Researcher: The target is a YtkA-like domain-containing protein from Bacillales: MNKIKGFYLLAALTIAITGCGKAKSTTSNTSSFTPTLEVAYVVKDDAVTLSFTTDLKISKEHYDQQRVEGEGHIHISLDKGDKIVVTEKQKVLDHLSKGTHEVKISLHNNDHTPYDVSKTVTFDVK

The starting nanobody is: QVQLVETGGGLVQPGGSLRLSCTASGFTFRYSDMYWVRQAPGKGLEWLSGIEGEDDKISYARSVKGRFTISRDNAKNTLYLQMNSLQPDDTAVYFCVKKNPGPDDDPPKFYWGQGTQVTVSS

How does it sit on the target?

Modeller: Structures and outcomes here are all computed, not measured, with each change judged from the predicted interface. Numbering is sequential along each chain, without an antibody scheme.

CDR3 makes most of the contacts. Its Asn100 hydrogen-bonds to target Asp64, Pro101 and Pro103 lie against target Tyr63 and nearby residues, and Asp104 pairs backbone to backbone with target strand residue Val85. In CDR1, Tyr31 rests on target Thr113 and Pro114, while Asp33 forms a salt bridge with target Lys83. In CDR2, Glu54 hydrogen-bonds to target His75.

Researcher: What happens on changing the binder's asparagine 100 to lysine, proline 101 to tryptophan and aspartate 105 to glycine?

Modeller: Predicted affinity decreases, and no reliable pose emerges. Pro101 fitted against target Lys83 and Val85, with its backbone hydrogen-bonded to target Tyr63. Tryptophan may be too bulky there, but the three replacements cannot be separated.

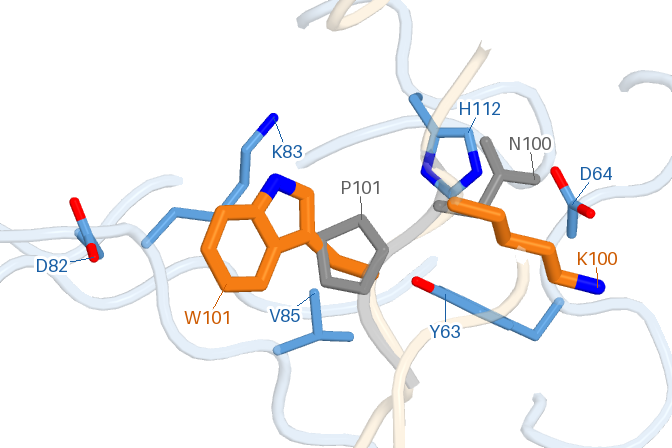
Proline 101 to tryptophan and asparagine 100 to lysine, overlaid on the earlier pose near target Tyr63, Asp64 and Lys83, with old side chains gray, new ones orange and target residues blue. Throughout, dashed lines are the polar contacts of just the one model drawn; the text counts only contacts that most of the models share.

Researcher: And asparagine 100 to glutamine alone?

Modeller: That is a better predicted binder. Asparagine hydrogen-bonded to target Asp64. In a shifted pose, glutamine bonds to target Tyr63 and His112 and lies against all three. Its extra methylene probably lets the amide span these two target loops. This variant becomes the template, the best design so far, on which new replacements are made.

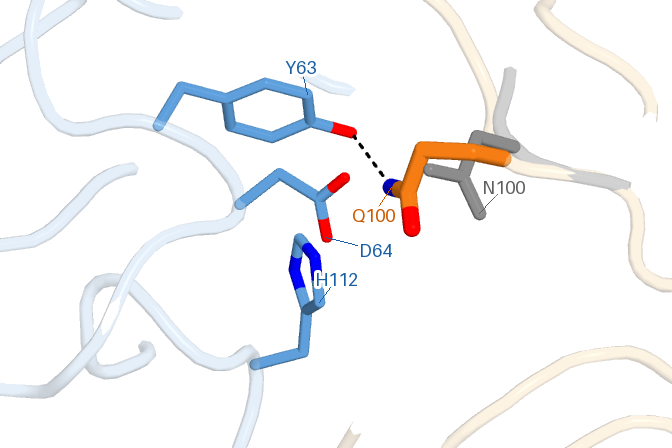
Asparagine 100 to glutamine near target Tyr63, Asp64 and His112, with the old binder overlaid on the new pose.

Researcher: What about lysine 57 to phenylalanine with glutamine 100 to lysine?

Modeller: Computed binding goes down sharply. Lys100 gains a salt bridge with target Asp64 but lacks glutamine's hydrogen bonds to target Tyr63 and His112, and the pose moves. Binder position 57 loses only a glancing contact with target Lys80. This suggests that the charge pair is a poor substitute for the amide, though phenylalanine may contribute.

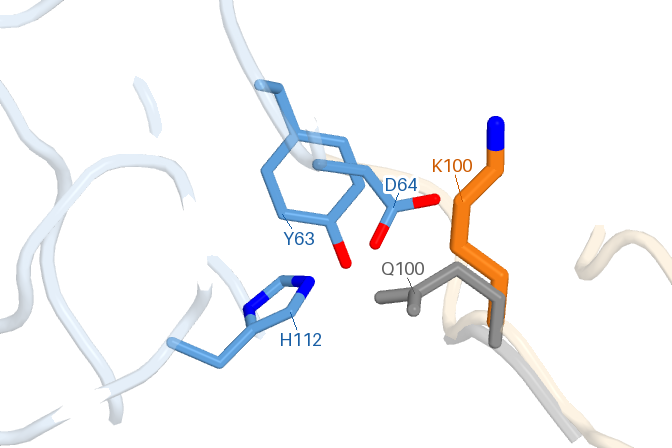
Glutamine 100 to lysine beside target Tyr63, Asp64 and His112.

Researcher: Glycine 102 to tryptophan with aspartate 104 to serine?

Modeller: The pair is predicted to be strongly deleterious, leaving no dependable pose. Gly102 only grazed target Val85, whereas Asp104 hydrogen-bonded to target Val85 and Thr87 and formed a salt bridge with target Lys60. Serine may not sustain that network, or tryptophan may distort the loop.

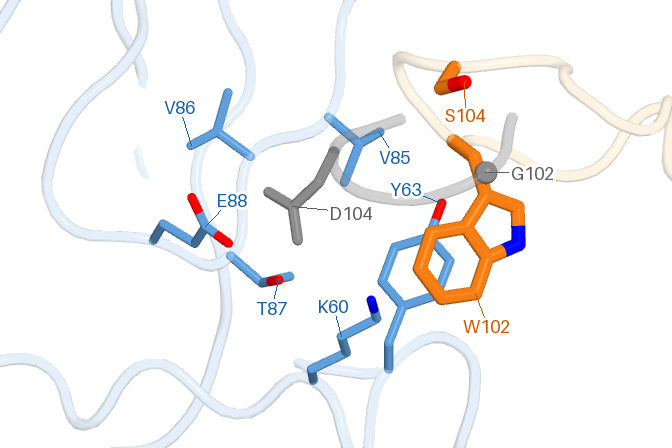
Aspartate 104 to serine and glycine 102 to tryptophan, overlaid on the earlier pose near target Lys60, Val85 and Thr87.

Researcher: What does proline 103 to asparagine do?

Modeller: Predicted affinity decreases greatly. Proline nestled against target Lys60, Tyr63 and Thr87, and this replacement alone leaves the binder's placement uncertain. The ring probably supplies both a compact nonpolar surface and a backbone restraint that asparagine lacks.

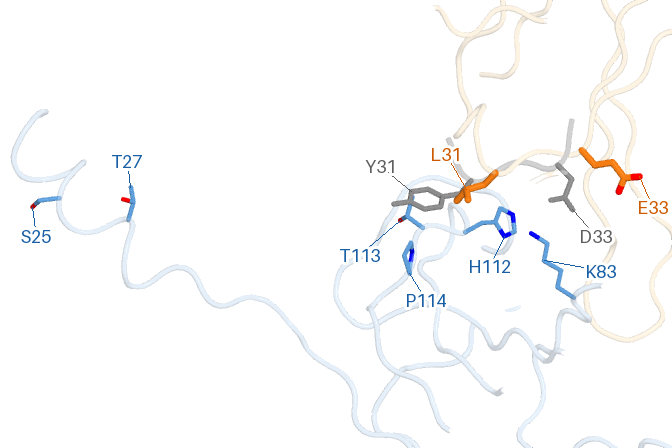
Tyrosine 31 to leucine and aspartate 33 to glutamate near target Lys83, Thr113 and Pro114.

Researcher: Tyrosine 31 to leucine with aspartate 33 to glutamate comes just before that proline variant, on the same template. How do the two compare?

Modeller: This pair is also expected to hurt badly and, like proline 103 to asparagine, gives no reliable pose. Leucine lacks the flat ring that rested on target Thr113 and Pro114. Glutamate keeps the charge that paired with target Lys83, but its extra length may misplace it. Either could be responsible.

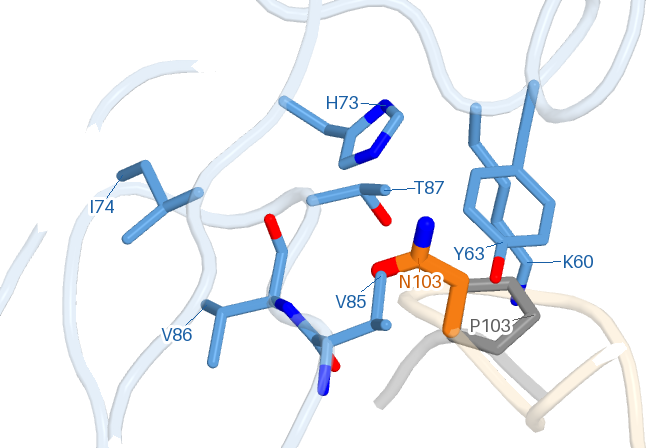
Proline 103 to asparagine, overlaid on the earlier pose near target Lys60, Tyr63 and Thr87.

Researcher: And tyrosine 31 to leucine with glycine 102 to tyrosine?

Modeller: This is a far poorer predicted binder, with no settled placement. It again removes the ring facing target Thr113 and Pro114. However, it also puts bulk at a glycine that may allow CDR3 to turn, so leucine's effect is not isolated.

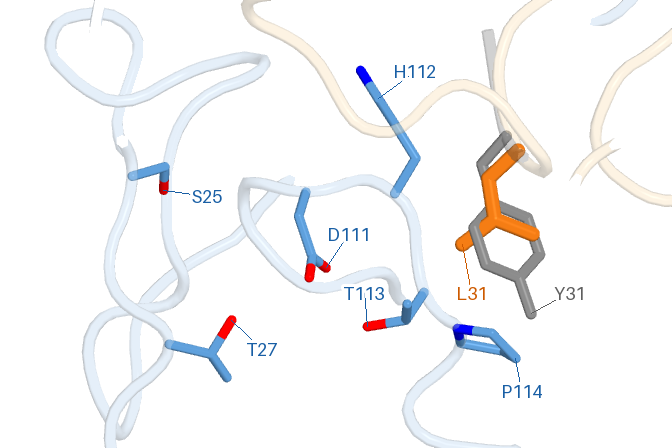
Tyrosine 31 to leucine near target His112, Thr113 and Pro114.

Researcher: Isoleucine 58 to glutamate?

Modeller: It is predicted to be about neutral. Neither side chain makes a lasting contact with the target, which may explain the tolerance, although the pose shifts and binder Glu54 loses its hydrogen bond to target His75. The template keeps isoleucine.

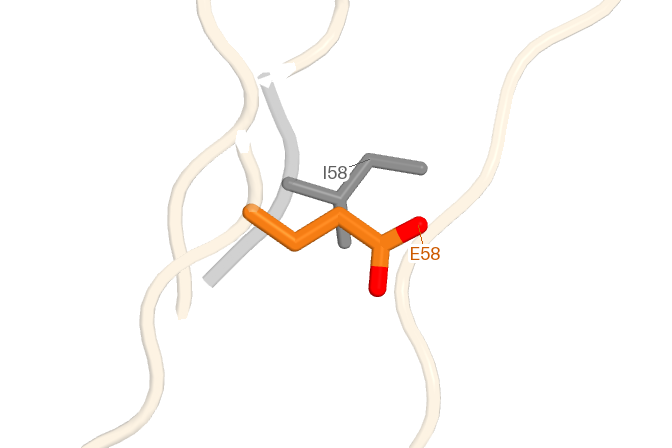
Isoleucine 58 to glutamate, with no target residue near enough to draw.

Researcher: How about glutamate 54 to aspartate with lysine 109 to asparagine?

Modeller: Computed binding goes up. Glu54 hydrogen-bonded to target His75, Ser106 and His108. The shorter aspartate keeps the bond to target His75, lies against it and forms a salt bridge with target Lys83. Binder Lys57 also gains a hydrogen bond to the backbone of target Lys80. Binder position 109 has no stable contact before or after, so aspartate is the likelier cause, though unproven. Both replacements enter the template.

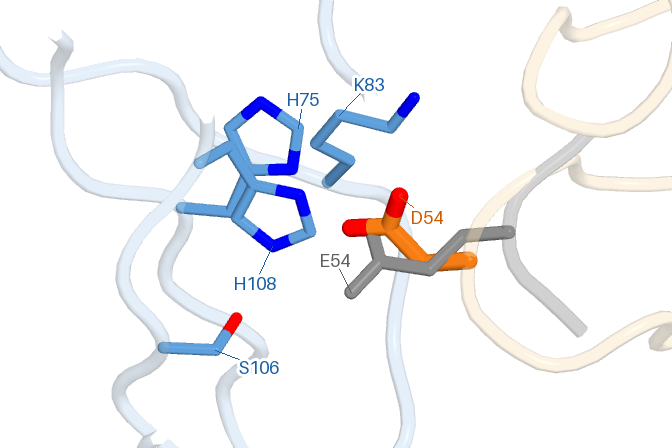
Glutamate 54 to aspartate among target His75, Lys83, Ser106 and His108.

Researcher: Glutamine 100 to asparagine with proline 103 to phenylalanine?

Modeller: Predicted affinity decreases steeply. Asn100 still touches target Tyr63 but lacks the hydrogen bonds to it and to target His112. Phe103 keeps contact with target Lys60 and Tyr63 while trading Thr87 for Val85. The pose shifts, and CDR2 loses contacts with target His75 and Lys80, so reshaping CDR3 may disturb the wider interface.

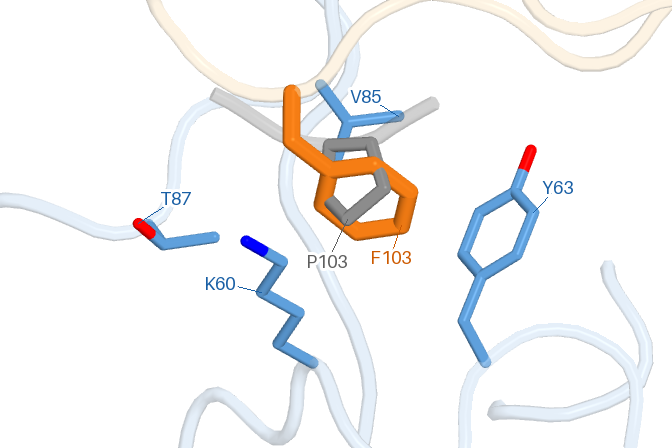
Proline 103 to phenylalanine near target Lys60, Tyr63, Val85 and Thr87.

Researcher: What of aspartate 54 to glutamate, glutamine 100 to asparagine and aspartate 104 to asparagine?

Modeller: Together they are expected to hurt greatly. Glu54 gives up the salt bridge with target Lys83, and Asn100 bonds to target Asp64 instead of Tyr63 and His112. Asn104 preserves the hydrogen bonds to target Val85 and Thr87. The contacts point toward the two reversions, although the lost charge at binder position 104 could matter too.

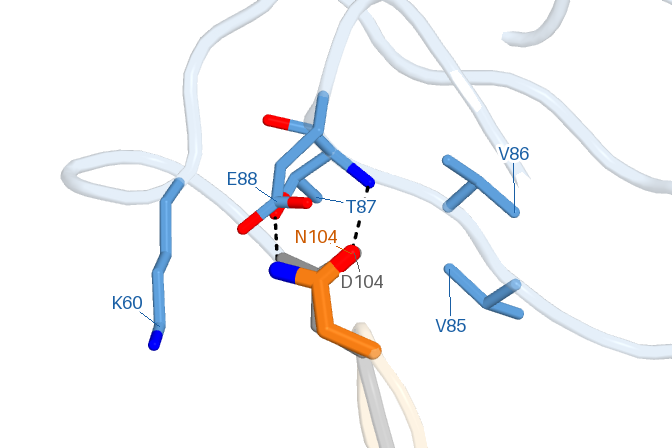
Aspartate 104 to asparagine beside target Val85, Thr87 and Glu88.

Researcher: Aspartate 54 to serine with proline 101 to glutamine?

Modeller: The result is a much poorer predicted binder, without a trustworthy pose. Serine cannot supply aspartate's charge next to target Lys83, and glutamine removes the ring that lay against target Lys83 and Val85. Disturbing two partners of that lysine at once may be costly.

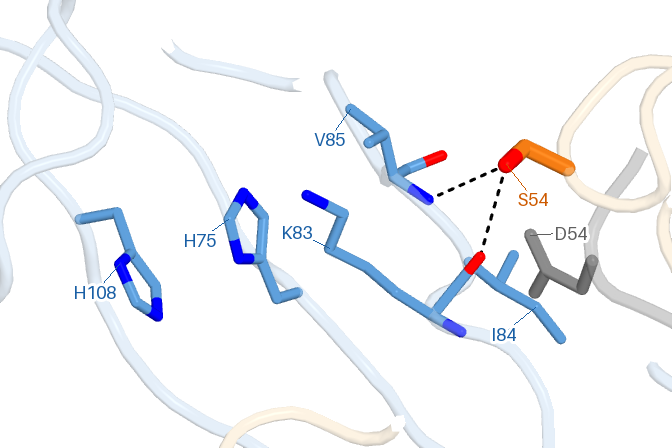
Aspartate 54 to serine near target His75 and Lys83.

Researcher: Tyrosine 31 to tryptophan, aspartate 106 to leucine and tyrosine 111 to histidine?

Modeller: Computed binding goes down. Trp31 still covers target Thr113 and Pro114, and binder position 111 loses only a faint contact with target Asp64. Leu106 cannot keep the salt bridge with target Lys60, which also slips away from binder Pro103. The loosened hold on that lysine is a plausible cause.

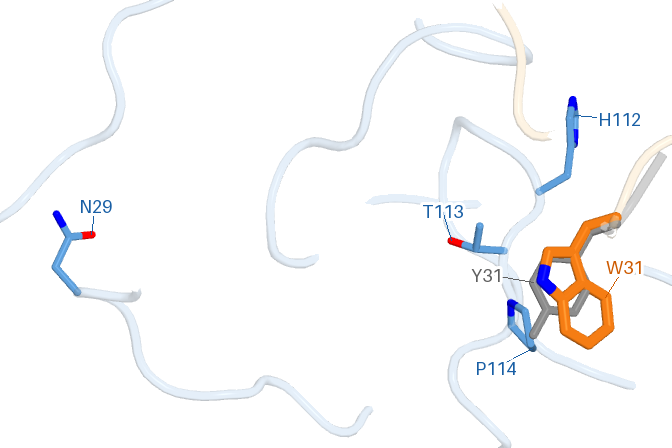
Tyrosine 31 to tryptophan beside target Thr113 and Pro114.

Researcher: What about threonine 28 to asparagine, proline 101 to glutamate and aspartate 105 to glycine?

Modeller: Predicted affinity increases, though the contacts do not explain why. Asn28 only brushes target Thr113, where threonine sat closely, and Gly105 loses a salt bridge that aspartate made with target Lys91 in the template. In a shifted pose, Glu101 keeps the backbone hydrogen bond to target Tyr63 and the contact with target Lys83, while binder Asp54 leaves that lysine. An acid near the lysine or a more flexible loop might help. All three replacements join the template.

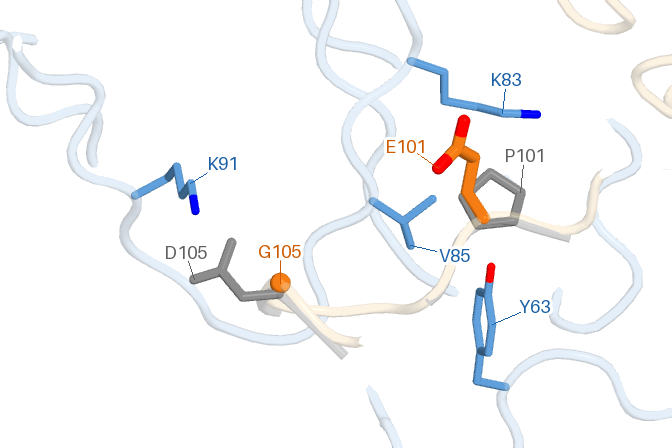
Proline 101 to glutamate and aspartate 105 to glycine near target Tyr63, Lys83, Val85 and Lys91.

Researcher: Tyrosine 31 to isoleucine, lysine 57 to phenylalanine and aspartate 104 to asparagine?

Modeller: These are predicted to be highly deleterious, and the pose becomes uncertain. They remove the ring on target Thr113 and Pro114, the lysine that bonded to the backbone of target Lys80, and the charge beside target Thr87. Their separate costs are unknown.

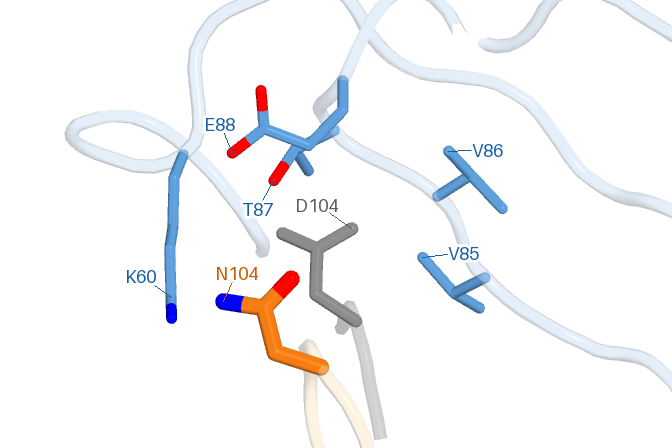
Aspartate 104 to asparagine, overlaid on the earlier pose near target Val85, Thr87 and Glu88.

Researcher: And tyrosine 31 to valine with glutamate 101 to lysine?

Modeller: Computed binding goes down a long way. Val31 touches target His112 and Thr113 but no longer Pro114. Lys101 keeps glutamate's contacts, yet places a positive charge against target Lys83. As the pose shifts, binder Asp33 loses its salt bridge with that lysine, and binder Asp54 leaves target His75. Repulsion and the missing ring may both contribute.

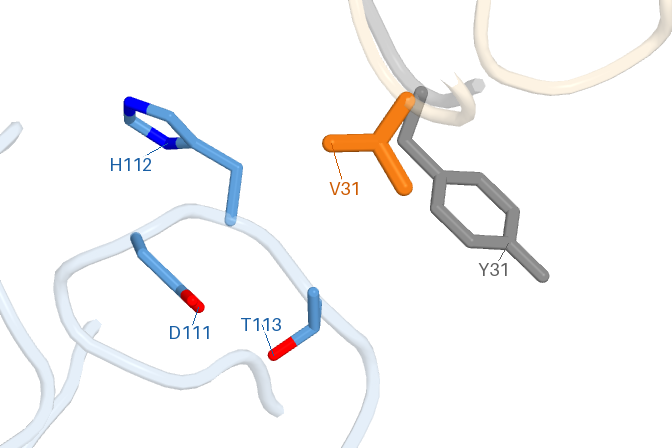
Tyrosine 31 to valine near target Asp111, His112 and Thr113, with the old binder overlaid on the new pose.

Researcher: Tyrosine 31 to asparagine, aspartate 33 to isoleucine and aspartate 106 to tryptophan?

Modeller: That makes a far poorer predicted binder, with no credible placement. Nonpolar side chains replace the acids paired with target Lys83 and Lys60, and a small amide replaces the ring on target Thr113 and Pro114. Several anchors are probably lost together.

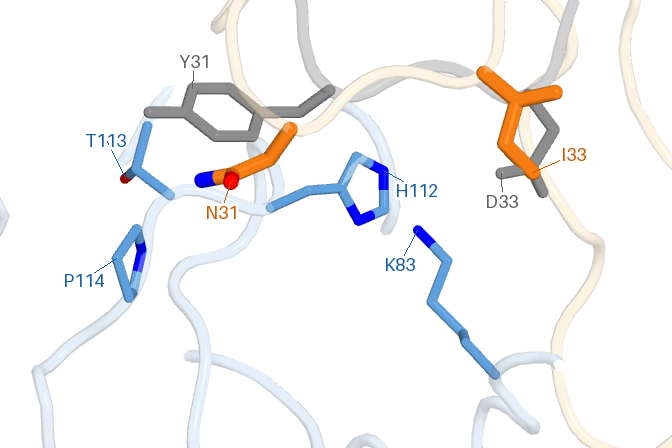
Tyrosine 31 to asparagine and aspartate 33 to isoleucine near target Lys83, Thr113 and Pro114.

Researcher: Aspartate 54 to tyrosine with glutamate 101 to aspartate?

Modeller: Predicted affinity decreases. Tyr54 trades the hydrogen bond to target His75 for bonds to target His108 and the backbone of His112, while Asp101 forms a salt bridge with target Lys83. The pose moves, and binder Lys57 loses its bond to target Lys80. The new contacts may not repay the cost of accommodating a large ring.

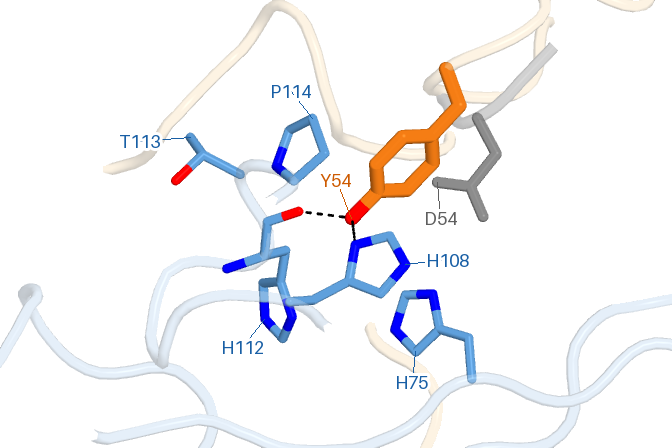
Aspartate 54 to tyrosine near target His75, His108 and His112, with the old binder overlaid on the new pose.

Researcher: Which design is best overall?

Modeller: The template carrying Asn28, Asp54, Gln100, Glu101, Gly105 and Asn109 is a far better predicted binder than the start, with a confidently modelled interface. Its sequence is: QVQLVETGGGLVQPGGSLRLSCTASGFNFRYSDMYWVRQAPGKGLEWLSGIEGDDDKISYARSVKGRFTISRDNAKNTLYLQMNSLQPDDTAVYFCVKKQEGPDGDPPNFYWGQGTQVTVSS

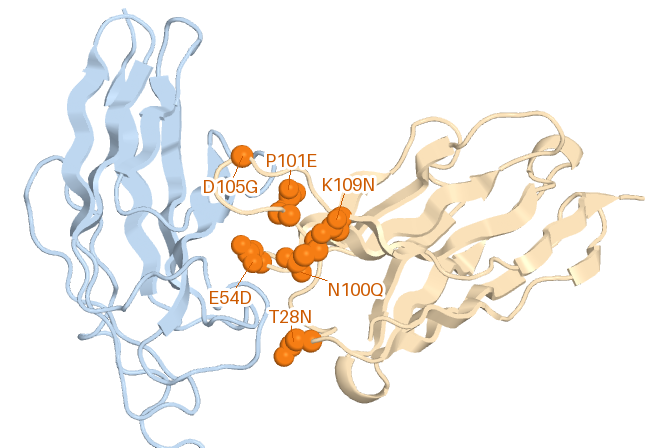
The whole final complex, with the target pale blue, the binder pale orange and side chains that differ from the start as orange spheres.

Researcher: What does this target want from a binder?

Modeller: The predictions most clearly favor Gln100, an amide long enough to reach target Tyr63 and His112, and Pro103, a compact ring against target Lys60 and Tyr63. Single replacements support both.

The rest is inferred from combined replacements. The predictions favor an aromatic ring at binder position 31 over target Thr113 and Pro114, and the short Asp54 at target His75. They favor acids facing the target's lysines, with binder Asp33 and Glu101 near Lys83 and binder Asp106 near Lys60. Binder Asp104 hydrogen-bonds to target Val85 and Thr87, and binder Lys57 to the backbone of target Lys80.

On the binder, they disfavor lysine at 100 or 101, bulky rings at 54 or 102, smaller nonaromatic side chains at 31, and nonpolar replacements for the acids at 33 and 106.